# An antibody Fv against Arp2/3 complex subunit 5

Target, actin-related protein 2/3 complex subunit 5 from Basidiomycota: MSDNFRSIDIDQFDEDVLDESELIEQDPRSAAEVLSIAKQKAGQVRGFIGQGDTLSALSLVLQEPPYNSDAEEAKLATLQLLLDILNSTRATEITPTLKSLDLLQRDTLMKFLYKGLGKPELGASAVLLNWHEKVSLIRGSFPAS

Starting Fv: VH: QVQLVQSGAEVKKPGESVKVSCKASGYTFYVSATHWVRQAPGQGLEWMGWILLSLRMRQYNEKFKGRVTITADKSTSTAYMELSSLRSEDTAVYYCARQTLAFDYWGQGTTVTVSS VL: DIQMTQSPSSLSASVGDRVTITCKASQNIRKNLAWYQQKPGKAPKLLISSASSLESGVPSRFSGSGSGTDFTLTISSLQPEDFATYFCQQVSYPPYTFGQGTKVEIK

Structure prediction before any mutation:
């Protein structure tokens, strides 16, 4: 394959899988409702992290994430919860945890990893790149079908 | 047996360009980030940038903006770093490295000497 | 850019000595810190990732600690093969900066 790789502008690749405006018509929840849900998730995620229960923490954060274009506070709060989980997970537990996620959860996780890599100011680049590699290897080796 | 093998030493004049290659084996190059780091004689290590083919992402240290280009070829599992408008202070050993949580495997280094 | 300041810049020690090297980040990097060993003419070798996680094949006499801005690499009983230069690196925020290095020499 030739060098047909273009220089990355982070904005050009942030949303390659999903246009969030296309999801708004399908999300019955208000921006206030999804923000309240994100705050509720924060308390539960903190509990799961304290118990060392990465799978439960991830399952919760990946469950029905905020889709609304006007819910940016909820989206950022949810991304921050994900980063807290990823930062707290021991390296040896990453692959076993990923193998316990279903296909939808893995796809949702990949979208968050992509979005997080587009925000280097969050200070999680190494963690995000490591999780991205491991999710990609699992998807290539063990498809859900 | 992760391995990163770099191209050989280069001698250049100011104003020229250099392109260093880094061939990866023993892992899935396409989904792994590859970094470039340089080290001037007797000096510390300086991060230059990275590339990740699976997401079509790359990032450069602003110090080198406009002079560094990082590319990669999936079919040959090879990363490249090109530095243009060379100056004498660009004399250094240039390394590629694979990232996990840190840079766990490094190439052997490529010495680039810039002299008149 | 995050500055990584190592102390000391160099030290002399004998085989069997306990060696401590510190690394200070100019802002909070959580545990996103790596330690490397480099011998003359060789590429750096990863010793520790995530501030305290010992890499496979690295002797247990090496340990790392710290979080936030203050980090420490310890060699509990220095061996002849440990005479090298040591670097810390933050991997939180690009550019992923290194400390200036600490040269460990034979006394």
């Amino acid at each position: 394959m030739s060098d047909n790789f273009r220089s990355i502008d982070i904005d050009q690749f942030d949303e390659d899988v999903l246009d969030e405006s296309e999801l708004i018509e399908q999300d019955p929840r208000s921006a206030a409702e999804v923000l309240s849900i994100a705050k509720q998730k924060a308390g539960q995620v903190r509990g799961f992290i304290g118990q060392g229960d990465t799978l439960s923490a991830l399952s919760l954060v990946l469950q029905e994430p905020p889709y609304n274009s006007d819910a940016e506070e909820a989206k950022l709060a949810t991304l921050q919860l994900l980063l807290d989980i990823l930062n707290s997970t021991r390296a040896t537990e990453i692959t076993p945890t990923l193998k316990s996620l279903d296909l939808l959860q893995r796809d949702t996780l990949m979208k968050f990893l992509y979005k997080g890599l587009g925000k280097p100011e969050l200070g999680a680049s190494a963690v995000l790149l490591n999780w991205h590699e491991k999710v990609s290897l699992i998807r290539g080796s063990f498809p859900a079908s | 047996q992760v391995q990163l093998v770099q191209s050989g030493a280069e001698v250049k004049k100011p104003g020229e360009s250099v392109k260093v290659s880094c061939k990866a084996s023993g892992y899935t190059f396409y989904v792994s980030a590859t970094h470039w780091v340089r080290q001037a004689p007797g000096q510390g290590l300086e991060w230059m940038g990275w590339i990740l083919l699976s997401l079509r992402m790359r990032q450069y240290n602003e110090k080198f903006k406009g002079r560094v280009t990082i590319t990669a070829d999936k079919s040959t599992s090879t990363a490249y770093m090109e530095l243009s408008s060379l100056r004498s202070e660009d004399t250094a050993v240039y390394y590629c490295a694979r990232q996990t949580l840190a840079f766990d495997y490094w190439g052997q280094g490529t010495t680039v000497t810039v002299s008149s | 850019d995050i500055q990584m300041t190592q102390s000391p810049s160099s030290l002399s020690a004998s085989v069997g000595d306990r060696v401590t090297i510190t690394c200070k980040a100019s802002q909070n990097i959580r545990k996103n810190l790596a330690w490397y060993q480099q011998k003359p003419g060789k590429a750096p070798k990863l010793l520790i990732s995530s501030a305290s996680s010992l890499e496979s094949g690295v002797p247990s006499r090496f340990s790392g600690s710290g979080s936030g801005t203050d980090f420490t690499l310890t060699i509990s009983s220095l061996q002849p093969e440990d005479f090298a230069t040591y670097f810390c690196q933050q991997v939180s925020y690009p550019p992923y900066t290194f400390g200036q290095g600490t040269k460990v020499e034979i006394k």

HC and LC mark residues of the antibody's heavy and light chains, numbered sequentially along each chain; unmarked residues belong to the target. The structures are all computed, so every effect on binding is a prediction and not a measurement.

The site is mostly helical. In the starting design, HC CDR-H1 lies against Glu133, Ser136 and Leu137, while CDR-H2 covers Tyr114, Leu117, Leu129 and His132 and reaches the N-terminal segment. CDR-H3 meets Val127, Leu129 and Asn130. The LC follows the turn from Pro120 to Ala126. Each variant is built on the running best and compared with it.

## 1. HC position 55

With tryptophan in place of HC Leu55, predicted affinity increases. The leucine, in CDR-H2, rests on Tyr114 and His132. The indole keeps both and extends to Met110, Leu113 and Leu117, and HC Gln99 gains contact with Ala126. A broad ring probably covers this largely hydrophobic patch more completely than leucine can. The swap is carried forward.

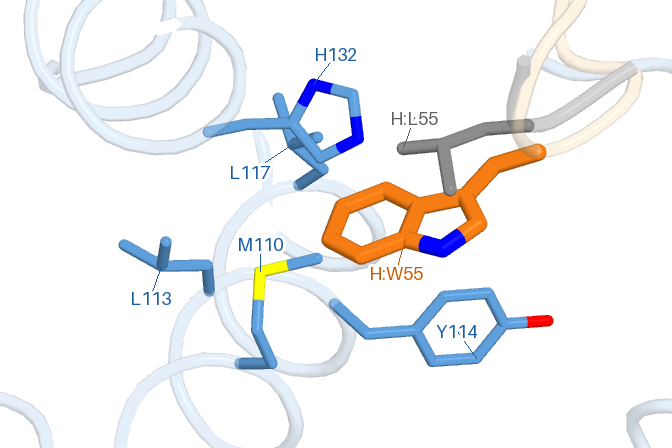
Tryptophan (orange) in place of HC Leu55 (gray), with target residues Met110, Leu113, Tyr114, Leu117 and His132 in blue. Each close-up shows one of several predicted models, with close polar atoms joined by dashes; the discussion ignores those that don't recur across predictions.

## 2. LC position 30

Tyrosine in place of LC Arg30 is predicted to improve binding. The CDR-L1 arginine hydrogen-bonds to the backbone of Leu122 and Gly123, whereas tyrosine only grazes Gly123. LC Asn32 and LC Ser92 also lose their bonds to the Gly123 backbone. Elsewhere, HC Gln99 gains a hydrogen bond to the Ala126 backbone and HC Leu101 reaches Ala91. The local contacts do not explain the gain, which may come from a better seating of CDR-H3. This variant becomes the running best.

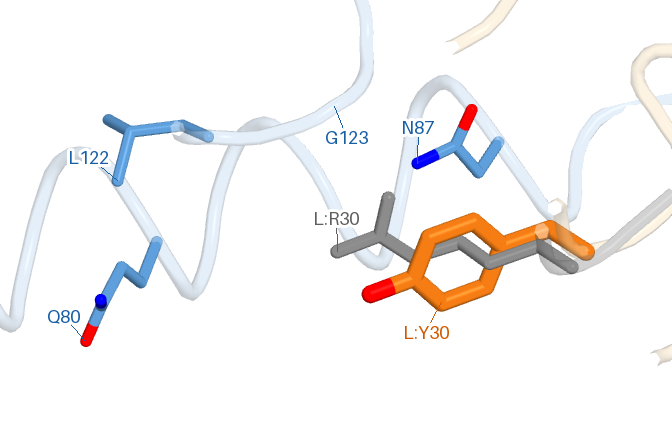
Tyrosine in place of LC Arg30, with Gln80, Asn87, Leu122 and Gly123.

## 3. HC position 28

Asparagine in place of HC Thr28 leaves predicted affinity about the same. The CDR-H1 threonine contacts Leu137 and Phe142 and hydrogen-bonds to the Pro143 backbone; asparagine retains only Leu137. These contacts with the target's C-terminal tail therefore seem to contribute little. Threonine stays.

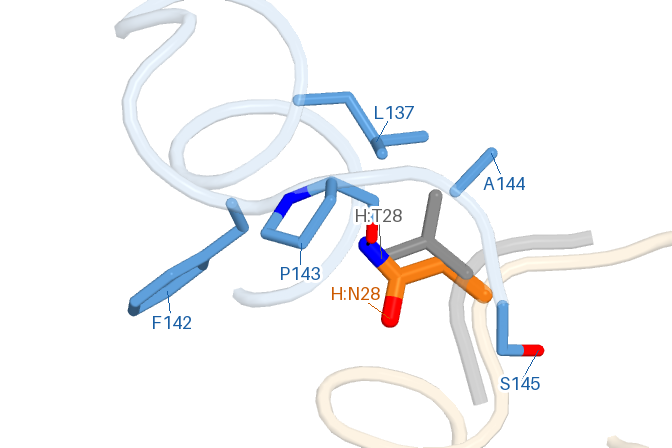
Asparagine in place of HC Thr28, with Leu137 and Phe142 through Ser145.

## 4. LC position 94

With leucine in place of LC Pro94, the design is predicted to bind about as well as before. Both side chains lie against Pro120 from CDR-L3, and leucine also reaches Ser125. LC Tyr96 trades its hydrogen bond to Ser125 for one to the Ala126 backbone, while HC Gln99 loses its own bond to that backbone and its contact with Leu129. Gains and losses may cancel, and the swap is not kept.

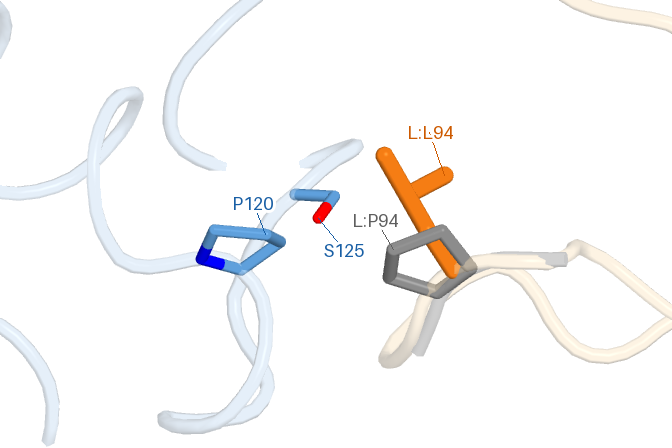
Leucine in place of LC Pro94, with Pro120 and Ser125.

## 5. HC position 100

Tyrosine in place of HC Thr100 is expected to give a much weaker binder. The CDR-H3 threonine sits in light contact with Ala126, Asn130 and Glu133. The tyrosine instead lies against Lys134, and neighboring HC Leu101 loses Val127. The ring may be too large for the space beside this helix, disturbing the loop. The running best is unchanged.

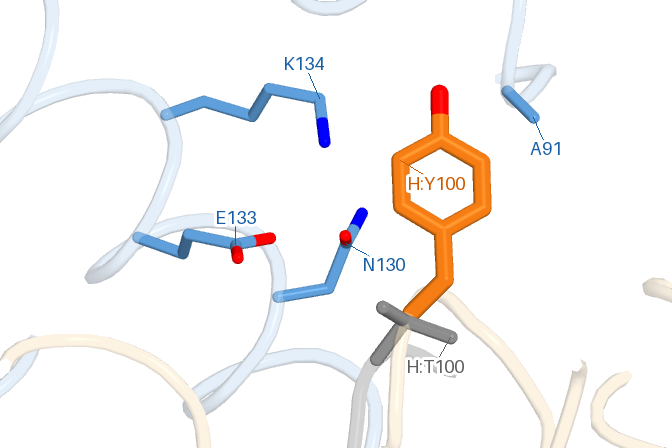
Tyrosine in place of HC Thr100, with Ala91, Asn130, Glu133 and Lys134.

## 6. LC positions 92 and 94

The variant with asparagine in place of LC Ser92 and leucine in place of LC Pro94 is predicted to bind better. Like serine, the asparagine contacts Gly123 and pairs with Ser125 backbone to backbone, but it adds main-chain and side-chain hydrogen bonds to the Ala124 backbone. Leucine again spans Pro120 and Ser125. The pose shifts: LC Tyr96 exchanges its Ser125 bond for packing and a backbone bond at Ala126, and LC Tyr93 leaves Glu121.

An amide suits the exposed backbone of a turn. Since leucine alone has no clear effect in variant 4, the asparagine probably matters, although it may need the leucine beside it. Both swaps are carried forward.

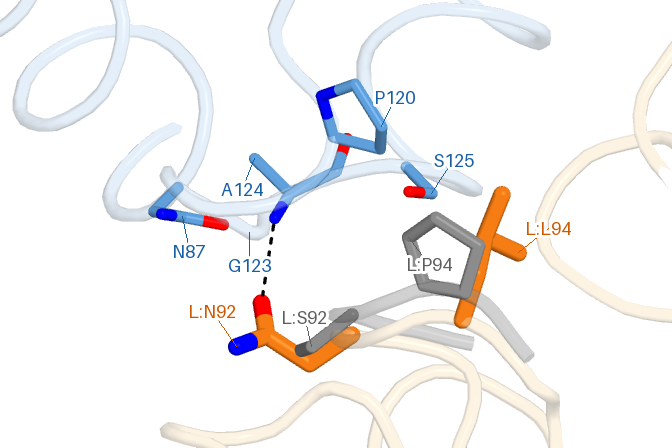
Asparagine in place of LC Ser92 and leucine in place of LC Pro94, with Asn87, Pro120, Gly123, Ala124 and Ser125.

## 7. HC positions 32 and 100

Threonine in place of HC Ser32, together with serine in place of HC Thr100, has little effect on predicted affinity. In CDR-H1, threonine preserves the hydrogen bond to Glu133 and adds packing against it. HC Ser100 brushes Ala126, Asn130 and Glu133 as its predecessor does, while HC Gln99 loses Leu129. Either small hydroxyl side chain appears acceptable at these positions. Neither swap is kept.

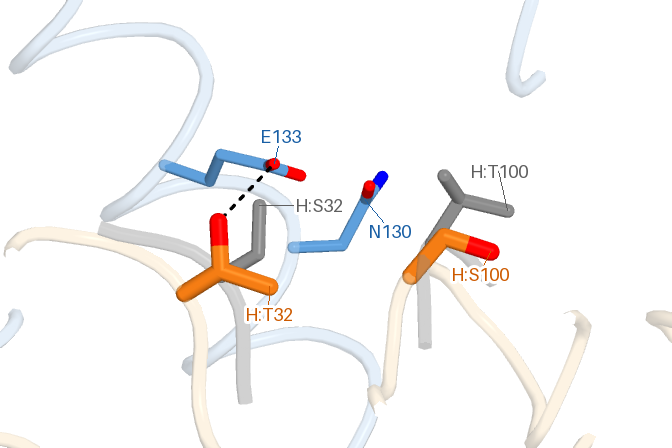
Threonine in place of HC Ser32 and serine in place of HC Thr100, with Asn130 and Glu133.

## 8. HC position 56

Predicted binding holds roughly steady with tyrosine in place of HC Arg56. The CDR-H2 arginine contacts Phe13 and Asp14 and hydrogen-bonds to the Phe13 backbone. Tyrosine meets Ile10 instead, and the pose shifts. The N-terminal segment may be flexible enough to accommodate either side chain. Arginine is retained.

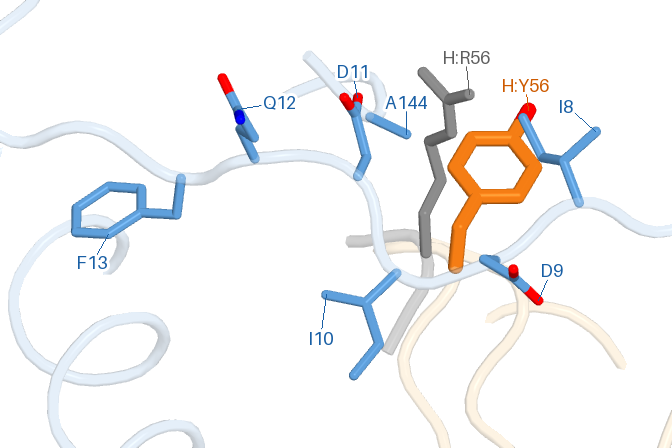
Tyrosine in place of HC Arg56, with Ile8 through Phe13 and Ala144.

## 9. HC position 50

Phenylalanine in place of HC Trp50 is expected to give a comparable binder. Either ring rests on Leu129 from the start of CDR-H2, although with phenylalanine HC Met57 loses Tyr114. The smaller aromatic seems sufficient to cover the leucine but offers no advantage, so tryptophan remains.

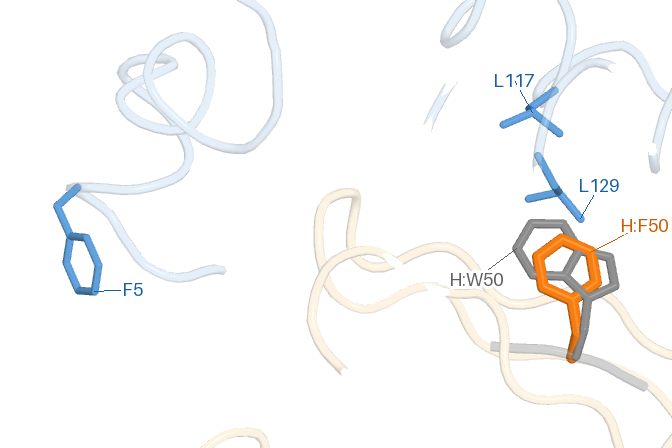
Phenylalanine in place of HC Trp50, with Phe5, Leu117 and Leu129.

## 10. HC positions 58 and 101

With tryptophan in place of HC Arg58 and tyrosine in place of HC Leu101, predicted affinity decreases. Position 58, in CDR-H2, moves from Phe5 to Arg6 and Ile8. Position 101, in CDR-H3, keeps Val127 and Asn130 but exchanges Ala91 for Ala126. HC Gln99 loses Leu129, and LC Tyr96 no longer packs against Ala126. Crowding around Ala126 is a plausible cause, but the effects of the swaps cannot be separated. Both are dropped.

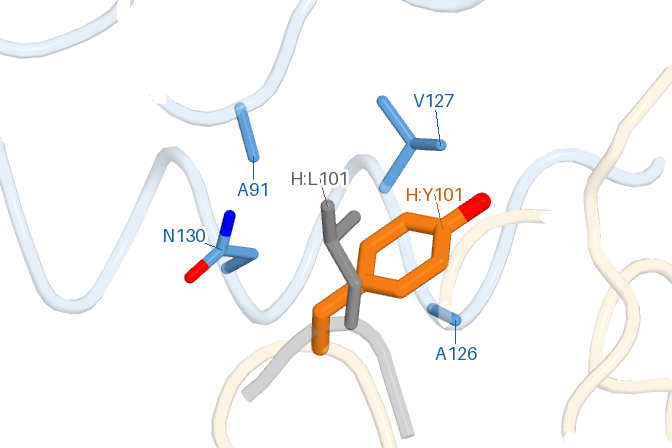
Tyrosine in place of HC Leu101, with Ala91, Ala126, Val127 and Asn130.

## 11. LC position 96

Phenylalanine in place of LC Tyr96 is expected to give a stronger binder. The CDR-L3 ring still lies against Ser125 and Ala126 but gives up the hydrogen bond to the Ala126 backbone, and LC Tyr93 regains Glu121. Burying a hydroxyl costs it its interactions with water, and here the bond may not repay that cost. The swap joins the running best.

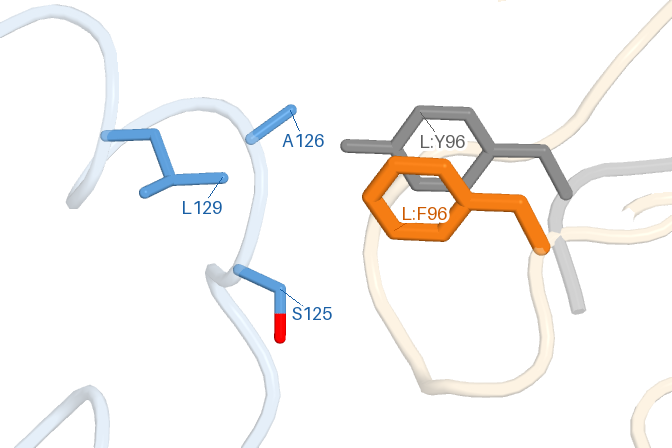
Phenylalanine in place of LC Tyr96, with Ser125, Ala126 and Leu129.

## 12. HC positions 30 and 100

Phenylalanine in place of HC Tyr30, combined with tyrosine in place of HC Thr100, is predicted to impair binding. Either ring at position 30, in CDR-H1, contacts Phe142. HC Tyr100 keeps the threonine's glancing contacts and adds a faint one with Lys134, and HC Leu101 again loses Val127. The resemblance to variant 5 points to bulk at position 100, though the effect of HC Phe30 alone is unknown. Neither swap is retained.

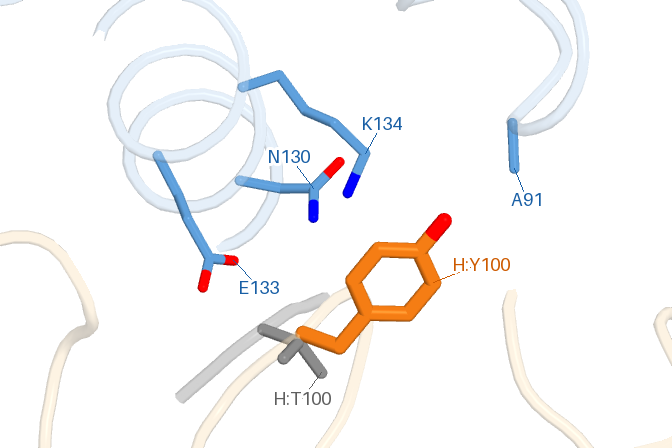
Tyrosine in place of HC Thr100, with Ala91, Asn130, Glu133 and Lys134.

## 13. HC positions 32 and 33

The variant with arginine in place of HC Ser32 and glycine in place of HC Ala33 is predicted to bind far worse. Arginine packs against Glu133 and forms a salt bridge where serine has a hydrogen bond, while glycine loses the alanine's contact with Leu129. The pose shifts, separating HC Thr28 from Phe142 and HC Val31 from Leu137, and breaking the bond from HC Gln99 to the Ala126 backbone. The long arginine, the missing methyl group or both may unseat CDR-H1, and the salt bridge does not compensate. The running best stands.

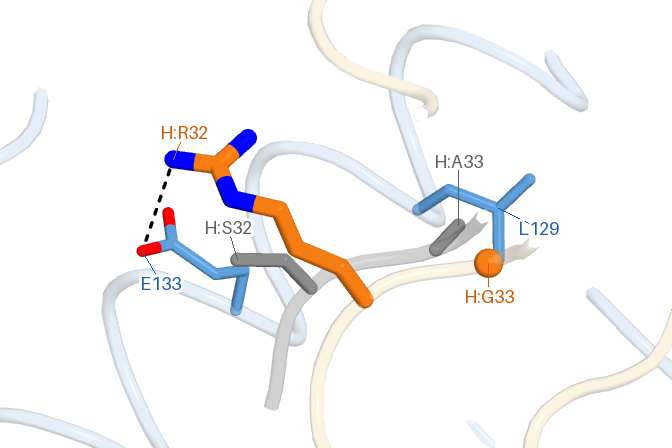
Arginine in place of HC Ser32 and glycine in place of HC Ala33, with Leu129 and Glu133.

## 14. HC position 101

Threonine in place of HC Leu101 leaves predicted affinity essentially unchanged. Leucine packs against Ala91, Val127 and Asn130, whereas the shorter threonine only skims Ala91, Ala126 and Asn130. HC Arg56 also loses Phe13, and LC Tyr93 loses Glu121. The contacts do not explain why these losses cost so little. Leucine is kept.

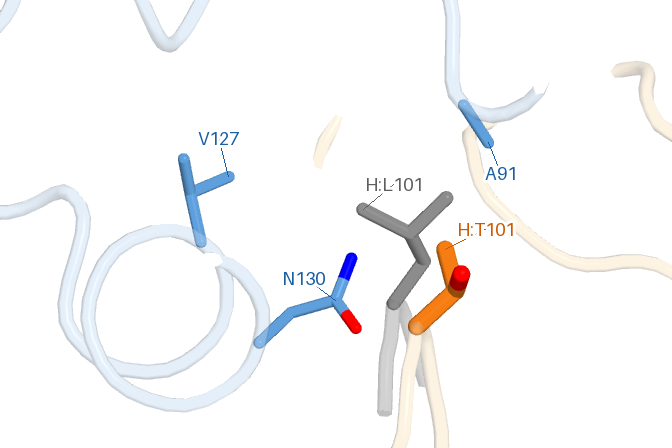
Threonine in place of HC Leu101, with Ala91, Val127 and Asn130.

## The final design and what the target favors

The best design overall is variant 11, which carries HC Trp55 and LC Tyr30, Asn92, Leu94 and Phe96. Its interface is modeled with confidence, and it is predicted to bind far better than the starting Fv.

Final Fv: VH: QVQLVQSGAEVKKPGESVKVSCKASGYTFYVSATHWVRQAPGQGLEWMGWILLSWRMRQYNEKFKGRVTITADKSTSTAYMELSSLRSEDTAVYYCARQTLAFDYWGQGTTVTVSS VL: DIQMTQSPSSLSASVGDRVTITCKASQNIYKNLAWYQQKPGKAPKLLISSASSLESGVPSRFSGSGSGTDFTLTISSLQPEDFATYFCQQVNYLPFTFGQGTKVEIK

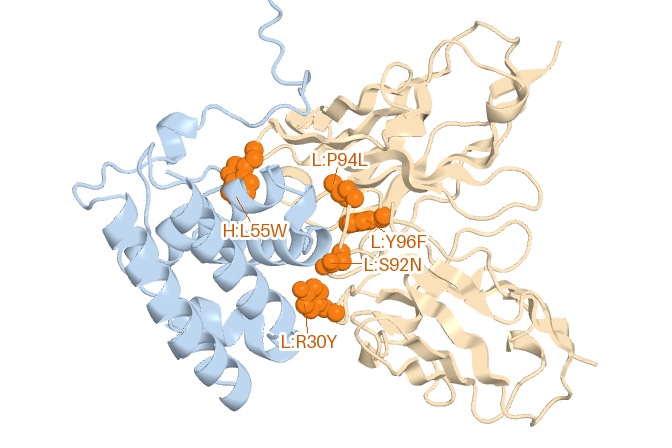
The final complex, with the target in pale blue, the binder in pale orange and the side chains that differ from the start as orange spheres.

On the helices, the predictions favor a large aromatic at HC 55, spanning Met110, Leu113, Tyr114, Leu117 and His132. Leu129 is covered by HC Ala33, HC Gln99 and a ring at HC 50, where tryptophan and phenylalanine both serve. Small hydroxyl side chains suit HC 32, which bonds to Glu133, and HC 100.

At the turn from Pro120 to Ala126, the predictions favor backbone hydrogen bonding by LC Asn92, paired with LC Leu94, and a ring without a hydroxyl at LC 96. Tyrosine is preferred to arginine at LC 30 despite making little contact. HC 28 and 56, which face the target's termini, tolerate the swaps tried, as does HC 101 with threonine.

The predictions argue against tyrosine at HC 100, and against pairing HC Arg32 with HC Gly33 or HC Trp58 with HC Tyr101. An extra hydrogen bond or salt bridge is not in itself a sign of better predicted binding at this site.